# Minibinder variants against an F420-dependent NADP oxidoreductase

The target is the coenzyme F420-dependent NADP oxidoreductase from the Terrabacteria group.

Target sequence: MVNISVFGRGNMGKAVGGVFADAGHEVVHFGHDSQVPDDLGQIVILATQYKDMAAVIDAHKEKLKGKIVIDISNPVNFETMDEMLIPAGTSAAEIFADKLPESTVVKAFNTNFFANLTSKKIADQITTTVQIAGDDEKAKATVSQYIKDAGLGVADVGALKRSRELEAMGYLQILLAVREEVTFQGGYAILK

Starting binder sequence: SRELTPGEKKFKEVFDELKKSVEEKGKKISNEELQEYFRQARKLADKDPSLGEFKAKFYEFLFY

Folding the sequences together gives this model.
């Protein structure tokens, strides 16, 4: 059991926090108006919208030193639904890792709808698999084990720069839902 | 603070109903119910380009 802090009280923040709570960990959630303690535990989840994450990082950078920081973002322009907020050749996760040189940034959960993390199923059929990217093998192994302990599958997609493909996948899955090609309880399944 | 336009008020009504249903039902909200709220919001946003910020908040709620 470890202590886990979640920034963001939206649907994804609740769902991802729930995964770690189901694995037996102590989870605390923070919103914009929360008092944030000096000790954030071992794992910190950035579950605000992409546009707010830099501010959270800047406000709490010292508290994030030595932590595993999980970026769940999809940097989508939700006004247009026709573009990403990130230029080609990088990713949100890489940008946040550059802002946090004393933290270990892991990309995870961005290709999962919150309903599928809560139910642990895609379309009530296939066990939900979380894709994970990062440059620290021990951090990925730790996070992966906790996800498995919650009854979800895990697929390690490699180095943190694979976040470029994961964010494109997350964006495309959002577009599939907007186009009604999948339901909000459907989406990608990984069959091994 | 400003008064909402008629389009913004109508969009907010649909969005507030969705938020309330998700809060009250959690896992029990059906795919059909979610899709219906989504279709109502999209139809309103397609009719009124000035709803960009409200549309963004709606999708952010669904996907964040």
């Amino acid at each position: 059991m470890v202590n886990i802090s979640v920034f963001g009280r939206g649907n994804m923040g609740k769902a991802v926090g729930g995964v770690f709570a189901d694995a037996g960990h102590e989870v605390v959630h923070f919103g914009h108006d929360s008092q944030v303690p000096d000790d954030l535990g071992q794992i910190v989840i950035l579950a605000t919208q992409y546009k707010d994450m830099a501010a959270v990082i800047d406000a709490h950078k010292e508290k994030l030193k030595g932590k595993i920081v999980i970026d769940i973002s999809n940097p989508v322009n939700f006004e247009t639904m026709d573009e990403m907020l990130i230029p080609a050749g990088t990713s949100a996760a890489e940008i946040f890792a550059d802002k946090l040189p004393e933290s270990t940034v892991v990309k995870a959960f961005n290709t999962n709808f919150f309903a599928n993390l809560t139910s642990k199923k895609i379309a009530d059929q296939i066990t939900t698999t979380v894709q994970i990217a990062g440059d620290d093998e021990k951090a990925k192994a730790t996070v992966s084990q906790y996800i498995k302990d919650a009854g979800l599958g895990v697929a390690d997609v490699g180095a943190l720069k694979r976040s470029r493909e994961l964010e494109a996948m997350g964006y495309l899955q959002i577009l599939l839902a907007v186009r009604e090609e999948v339901t909000f309880q459907g989406g990608y399944a990984i069959l091994k | 603070s400003r008064e909402l336009t008629p389009g913004e008020k109508k969009f907010k009504e649909v969005f507030d109903e969705l938020k309330k249903s998700v809060e009250e039902k959690g896992k029990k909200i059906s795919n059909e119910e979610l899709q219906e709220y989504f279709r109502q919001a999209r139809k309103l946003a397609d009719k009124d380009p000035s709803l960009g910020e409200f549309k963004a908040k709606f999708y952010e709620f669904l996907f964040y």

All structures and binding outcomes described here are computed predictions, and none has been measured.

## Helix 3 and the C-terminal tail

Q: Trial 1 makes p.Glu60Val and p.Phe63Tyr in helix 3 of the starting binder. What happens?

A: Predicted binding is weaker, so the starting design remains the baseline. Binder Glu60 hydrogen-bonds to target Gln49, while binder Phe63 sits among target Phe78, Phe113, Ile174, Ala177, Val178 and Phe184. A valine side chain cannot make that bond, and tyrosine brings a hydroxyl to an oily pocket. Either could be costly, but the variant cannot be placed reliably on the target, so its contacts are unknown.

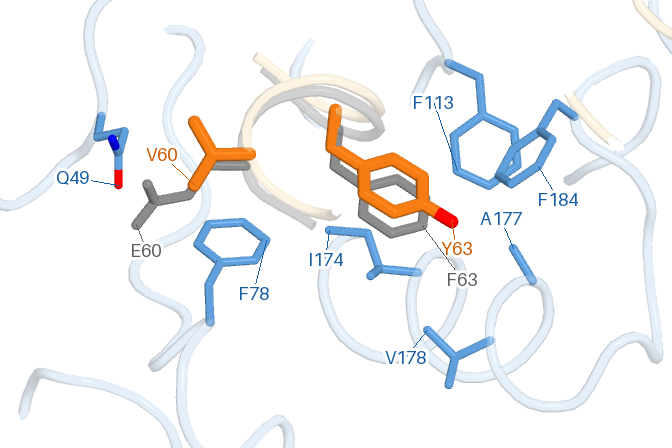
Binder p.Glu60Val and p.Phe63Tyr, with old side chains in gray, new ones in orange, and target residues including Gln49, Phe78 and Phe113 in blue. In every panel, a dashed line is a polar contact in that particular model; the text counts only contacts that most of the models share.

Q: What does p.Phe61Trp, also in helix 3, do alone in trial 2?

A: Predicted affinity is about the same, and the baseline stays. Both residues lie against target Asn11 and hydrogen-bond to it through their backbone. The larger ring finds no additional partner.

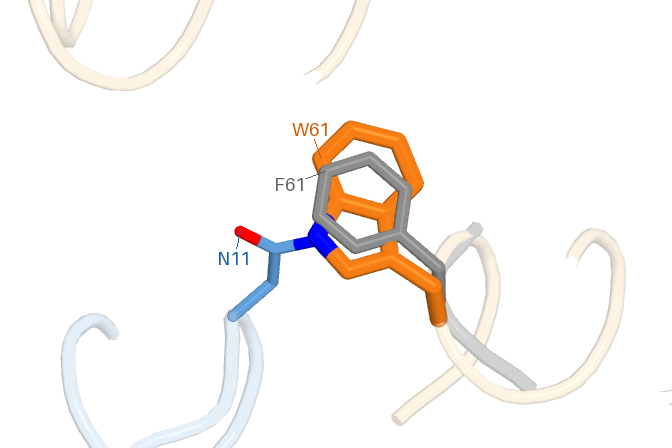
Binder p.Phe61Trp beside target Asn11.

Q: Trial 3 pairs p.Arg42Lys in helix 2 with p.Tyr64Thr in the tail. How does it fare?

A: Predicted affinity increases, and both mutations enter the baseline. Binder Arg42 forms a salt bridge with target Glu180 and a hydrogen bond to the backbone of Val178, whereas lysine only grazes Val178. Binder Thr64 keeps the backbone bond to target Met12 and contact with Gln49 and Phe78, but gives up tyrosine's links to Asn11, Thr48, Ile72, Ser73 and Asn74. These losses do not explain the gain. The bulky ring may fit with some strain, though neither mutation is tested alone.

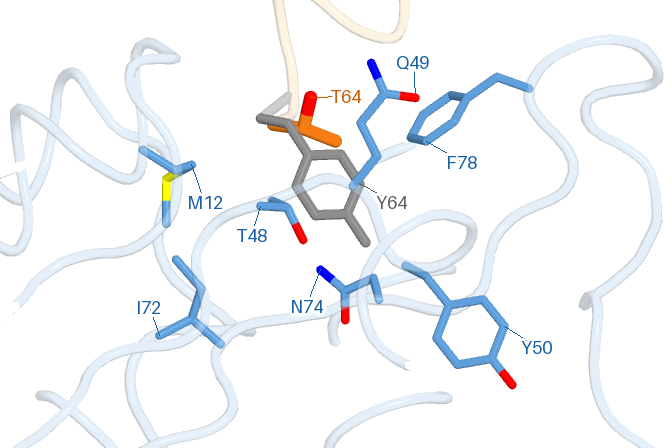
Binder p.Tyr64Thr among target residues including Met12, Gln49, Ile72 and Phe78.

Q: In trial 4, what follows from p.Phe38Tyr in helix 2 and p.Thr64Asn in the tail?

A: Computed binding holds roughly level, and neither mutation is kept. Binder Tyr38 retains the ring's contacts with target Val178, Glu180 and Phe184 and adds a hydrogen bond to the Val178 backbone. Binder Asn64 holds target Met12 but leaves Gln49 and Phe78. Elsewhere, binder Asn31 gains a hydrogen bond, Gln35 loses one and Glu60 loses its salt bridge, so gains and losses may cancel.

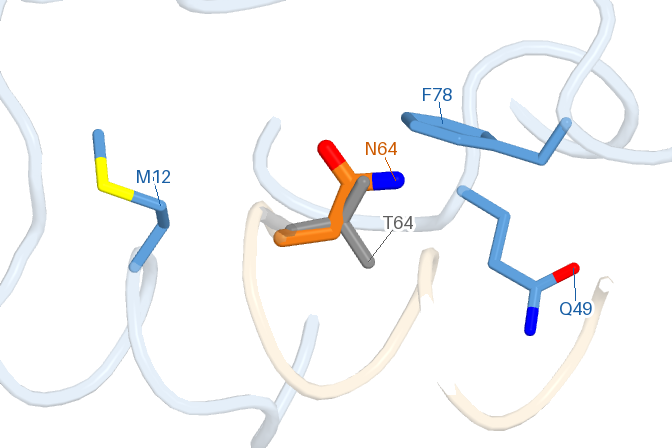
Binder p.Thr64Asn with target Met12, Gln49 and Phe78.

Q: Trial 5 combines p.Tyr59Leu in helix 3 with p.Thr64Trp. What is the result?

A: The pair is expected to reduce affinity and is set aside. Binder Leu59 still meets target Phe78 and Met81 but, unlike tyrosine, falls short of Val178. Binder Trp64 makes extensive contact, including hydrogen bonds to the backbone of target Ala47 and Thr48, yet leaves Phe78. Binder Gln35 also loses its bond to target Phe184. As in trial 3, a large ring in the tail may fit poorly, but the smaller residue at 59 could equally be responsible.

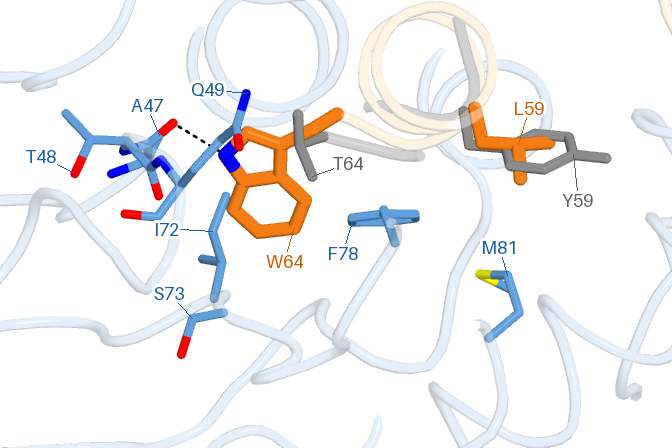
Binder p.Tyr59Leu and p.Thr64Trp near target residues including Ala47, Thr48, Phe78 and Met81.

Q: Trial 6 exchanges rings for flexible chains with p.Phe38Met and p.Phe63Met. What is predicted?

A: Computed binding goes down, so both phenylalanines stay. Binder Met38 trades target Glu180 for Ala177, and binder Met63 no longer reaches target Ala177 or Val178. Binder Tyr59 also loses target Phe78 and Met81, and the salt bridge from binder Glu60 to target Lys51 disappears. Methionine is hydrophobic too, which suggests that shape and rigidity matter at one or both sites.

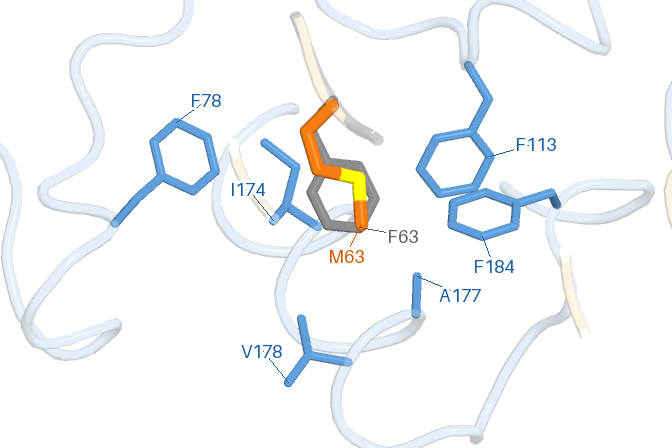
Binder p.Phe63Met amid target Phe78, Phe113, Ile174, Ala177, Val178 and Phe184.

Q: How does p.Phe61Trp fare in trial 7, alongside p.Glu36Ser in helix 2?

A: Predicted binding is stronger, and both mutations are carried forward. Binder position 36 has no lasting contact with the target as either residue, and Trp61 meets target Asn11 just as phenylalanine does, so the contacts offer no explanation. The neutral result of trial 2 hints at a role for Ser36 or the combination, but that trial uses a different baseline.

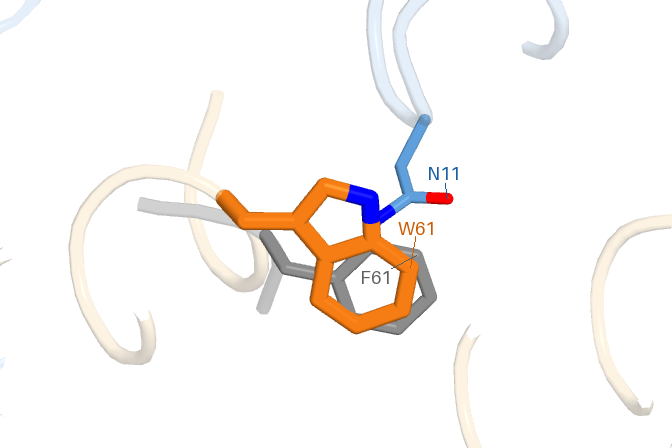
Binder p.Phe61Trp next to target Asn11.

## Helix 2 and the loop before it

Q: Trial 8 makes a single loop mutation, p.Lys27Leu. What is its effect?

A: It is expected to enhance affinity and joins the baseline. Binder Lys27 rests only against target Thr118, whereas leucine also reaches Asn11, Lys14, Ala15 and Phe114. An uncharged, branched side chain probably settles more easily onto this partly nonpolar patch, and it avoids placing a positive charge near target Lys14.

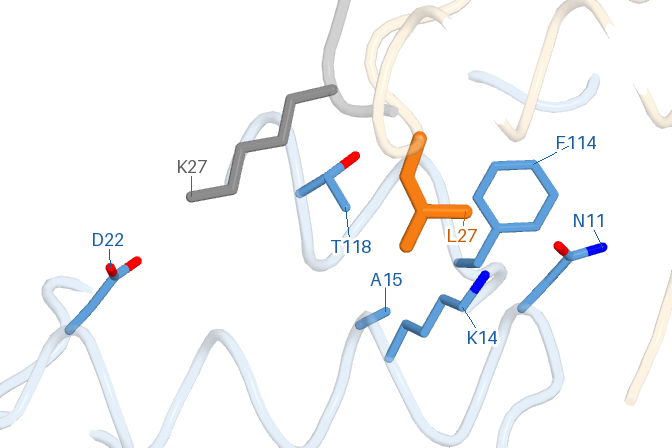
Binder p.Lys27Leu with target residues including Asn11, Lys14, Ala15, Phe114 and Thr118.

Q: What happens in trial 9, with p.Gln35Arg in helix 2 and p.Leu62Ala in helix 3?

A: Predicted affinity decreases sharply, and the baseline stands. Binder Gln35 and Leu62 both touch target Phe184, and Gln35 also hydrogen-bonds to its backbone. Arginine retains only target Thr183, while alanine merely brushes Phe114. Binder Leu27 also trades target Asn11, Lys14 and Ala15 for Ser119. Uncovering target Phe184 is a plausible cause, to which both mutations contribute.

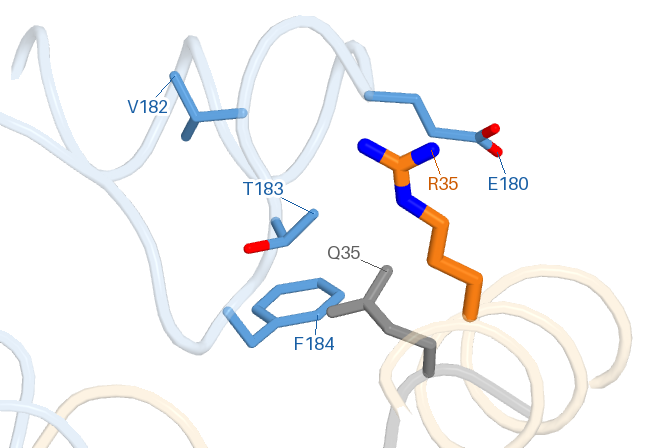
Binder p.Gln35Arg beside target Glu180, Val182, Thr183 and Phe184.

Q: Trial 10 puts p.Asn31Val and p.Phe38Asp into helix 2. How does it compare?

A: Predicted binding is much weaker, and both are dropped. Binder Val31 stays against target Gln185 but cannot make asparagine's hydrogen bond to Thr183. Binder Asp38 keeps target Phe184 while losing Val178 and Glu180, and binder Leu27 and Tyr59 shed contacts too. An acid seems ill suited to a hydrophobic patch beside target Glu180, although its effect is not isolated.

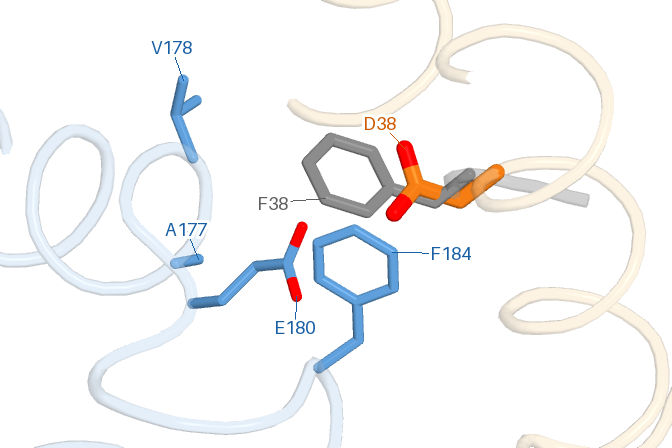
Binder p.Phe38Asp with target Ala177, Val178, Glu180 and Phe184.

Q: What do p.Gln35Ile and p.Leu62Lys do in trial 11?

A: Computed binding goes down steeply, leaving the baseline unchanged. Binder Ile35 lacks glutamine's hydrogen bond and only skims target Phe184 and Gln185. Binder Lys62 leaves target Phe184 for faint contact with Asn11 and Phe114, and binder Leu27 and Phe38 lose some packing. Trials 9 and 11 use very different chemistry yet both loosen the hold on target Phe184, which supports its importance.

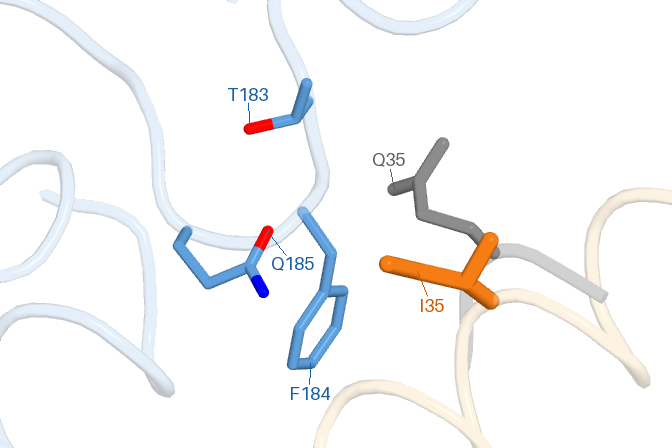
Binder p.Gln35Ile near target Thr183, Phe184 and Gln185.

## The aromatic core and its rim

Q: Trial 12 enlarges rings in helix 3 through p.Tyr59Trp and p.Phe63Tyr. What results?

A: The pair is expected to reduce affinity greatly and is not kept. Binder Trp59 preserves contact with target Phe78, Met81 and Val178. Binder Tyr63 stays in the pocket but loses target Val178, and binder Leu27 loses target Asn11. These changes are modest for so large an effect. Burying a hydroxyl without a partner would fit both this result and trial 1, but Tyr63 is never tested alone.

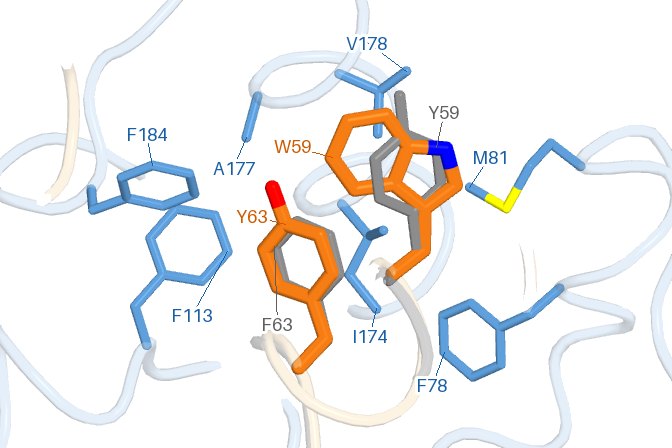
Binder p.Tyr59Trp and p.Phe63Tyr among target residues including Phe78, Met81, Phe113 and Val178.

Q: How does the binder respond to p.Lys42Asn and p.Thr64Glu in trial 13?

A: Predicted affinity is essentially unchanged, and the baseline is retained. Binder Lys42 has only marginal contact with the target, so asparagine has little to lose. Binder Glu64 remains against target Gln49 and Phe78 and exchanges the Met12 backbone bond for one to the backbone of Tyr50. Binder Asn31 takes over from Gln35 in bonding to target Phe184. Both mutated sites appear to tolerate varied polar residues.

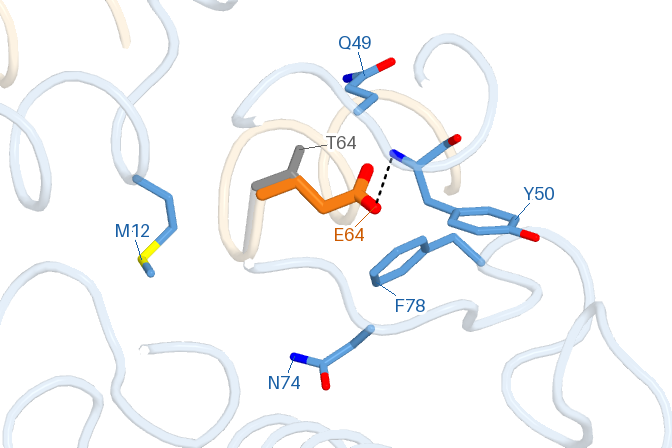
Binder p.Thr64Glu with target Met12, Gln49, Tyr50, Asn74 and Phe78.

Q: Trial 14 joins p.Phe38Tyr to p.Gly52Ala in helix 3. What is the outcome?

A: Predicted binding is weaker, so neither is adopted. Binder Tyr38 again keeps the ring's contacts and bonds to the backbone of target Val178, while binder position 52 has no stable target contact before or after. The contacts do not account for the decline. Since Tyr38 is tolerated in trial 4, alanine might disturb the binder's own structure.

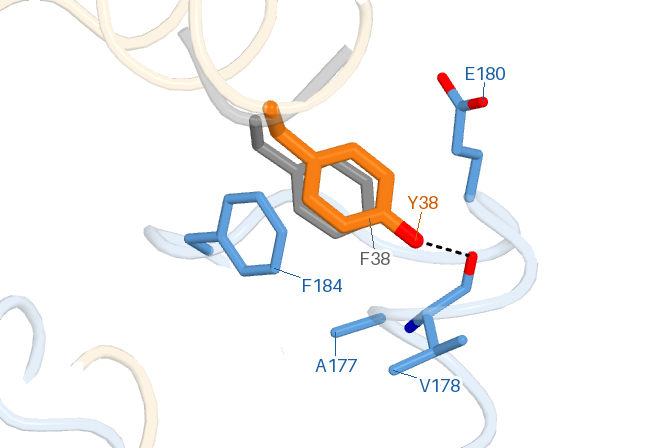
Binder p.Phe38Tyr beside target Ala177, Val178, Glu180 and Phe184.

Q: What comes of the neighboring helix 3 mutations p.Leu62Phe and p.Phe63His in trial 15?

A: Predicted affinity decreases markedly, and the baseline holds. Binder Phe62 keeps target Phe184 and adds Phe114, but binder His63 loses target Ala177 and Val178. Binder Leu27 and Leu34 also lose packing. The smaller, polar histidine may suit the oily pocket poorly, or the larger residue at 62 may crowd its neighbors.

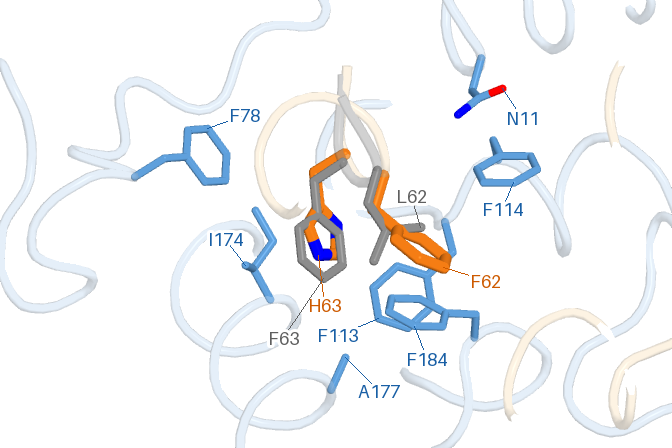
Binder p.Leu62Phe and p.Phe63His with target residues including Phe78, Phe113, Phe114 and Phe184.

Q: In trial 16, p.Phe38Tyr comes with p.Glu60Thr. Does the prediction move?

A: Computed binding stays about the same, and the pair is not carried forward. Binder Thr60 touches target Gln49 but gives up Phe78 and the salt bridge to Lys51, and binder Ala56 also leaves target Phe78. Hydrogen bonds from binder Tyr38 to target Val178 and from the binder Ile29 backbone to target Gln185 may compensate, or the salt bridge may contribute little.

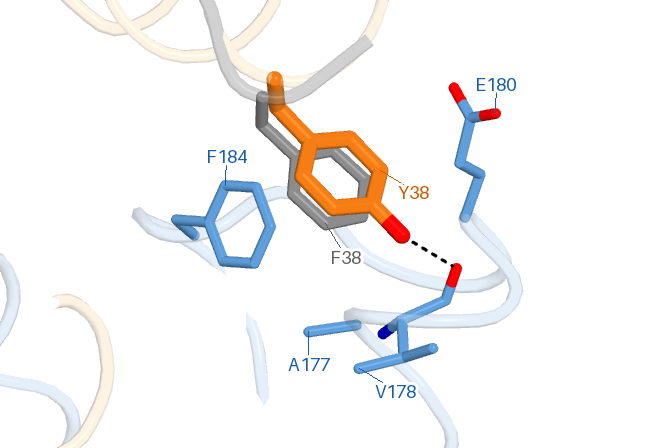
Target Ala177, Val178, Glu180 and Phe184 around binder p.Phe38Tyr.

Q: Trial 17 changes the loop before helix 2 with p.Ile29Gln. What happens?

A: Computed binding goes down, and isoleucine stays. Binder Ile29 leans on target Phe114, whereas glutamine finds no steady partner. Nearby, binder Leu27 loses target Asn11 and Lys14. A hydrophobic side chain at 29 probably helps seat the loop as a whole.

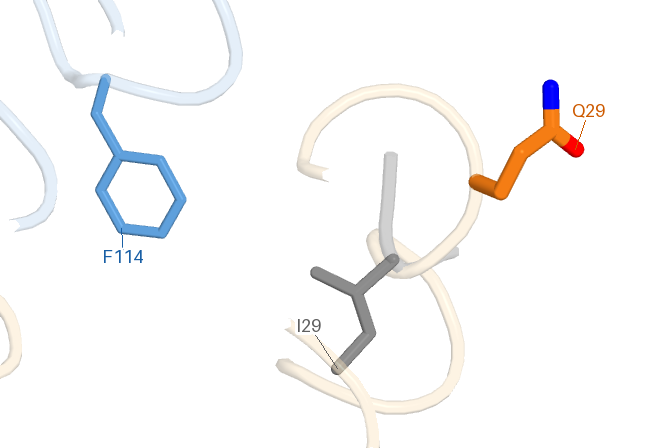
Binder p.Ile29Gln near target Phe114.

## The whole interface

The best design carries p.Lys27Leu, p.Glu36Ser, p.Arg42Lys, p.Phe61Trp and p.Tyr64Thr. Its predicted binding is far stronger than that of the starting design, and its interface is modelled with confidence.

Final binder sequence: SRELTPGEKKFKEVFDELKKSVEEKGLKISNEELQSYFRQAKKLADKDPSLGEFKAKFYEWLFT

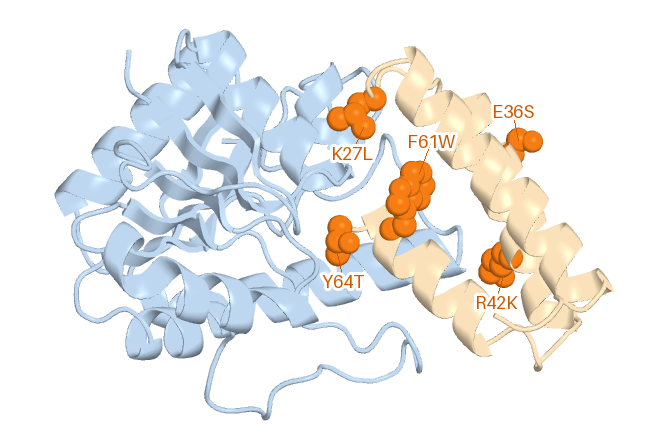
The final complex, with the target in pale blue, the binder in pale orange and side chains that differ from the start as orange spheres.

The predictions favor a hydrophobic core with binder Phe63 in the pocket lined by target Phe78, Phe113 and Ile174, flanked by binder Phe38 and Tyr59. They also favor surrounding target Phe184, with binder Leu34, Phe38 and Leu62 against it and Gln35 bonded to its backbone. The mutations tested in this core all come in pairs, so individual contributions remain uncertain. The most direct evidence is in the binder loop, where single mutations favor hydrophobic Leu27 and Ile29 near target Phe114.

The predictions allow more freedom elsewhere in the binder: lysine or asparagine at 42, glutamate or threonine at 60, phenylalanine or tryptophan at 61, and threonine, asparagine or glutamate at 64. Tyrosine at 38 can be tolerated, but no variant carrying it improves predicted affinity, despite its extra hydrogen bond.

They disfavor designs with a polar ring or flexible chain at binder position 63, an acid at 38, a tiny or charged residue at 62, or a bulky aromatic at 64. For predicted affinity against this target, well-fitted nonpolar packing appears to matter more than simply adding contacts.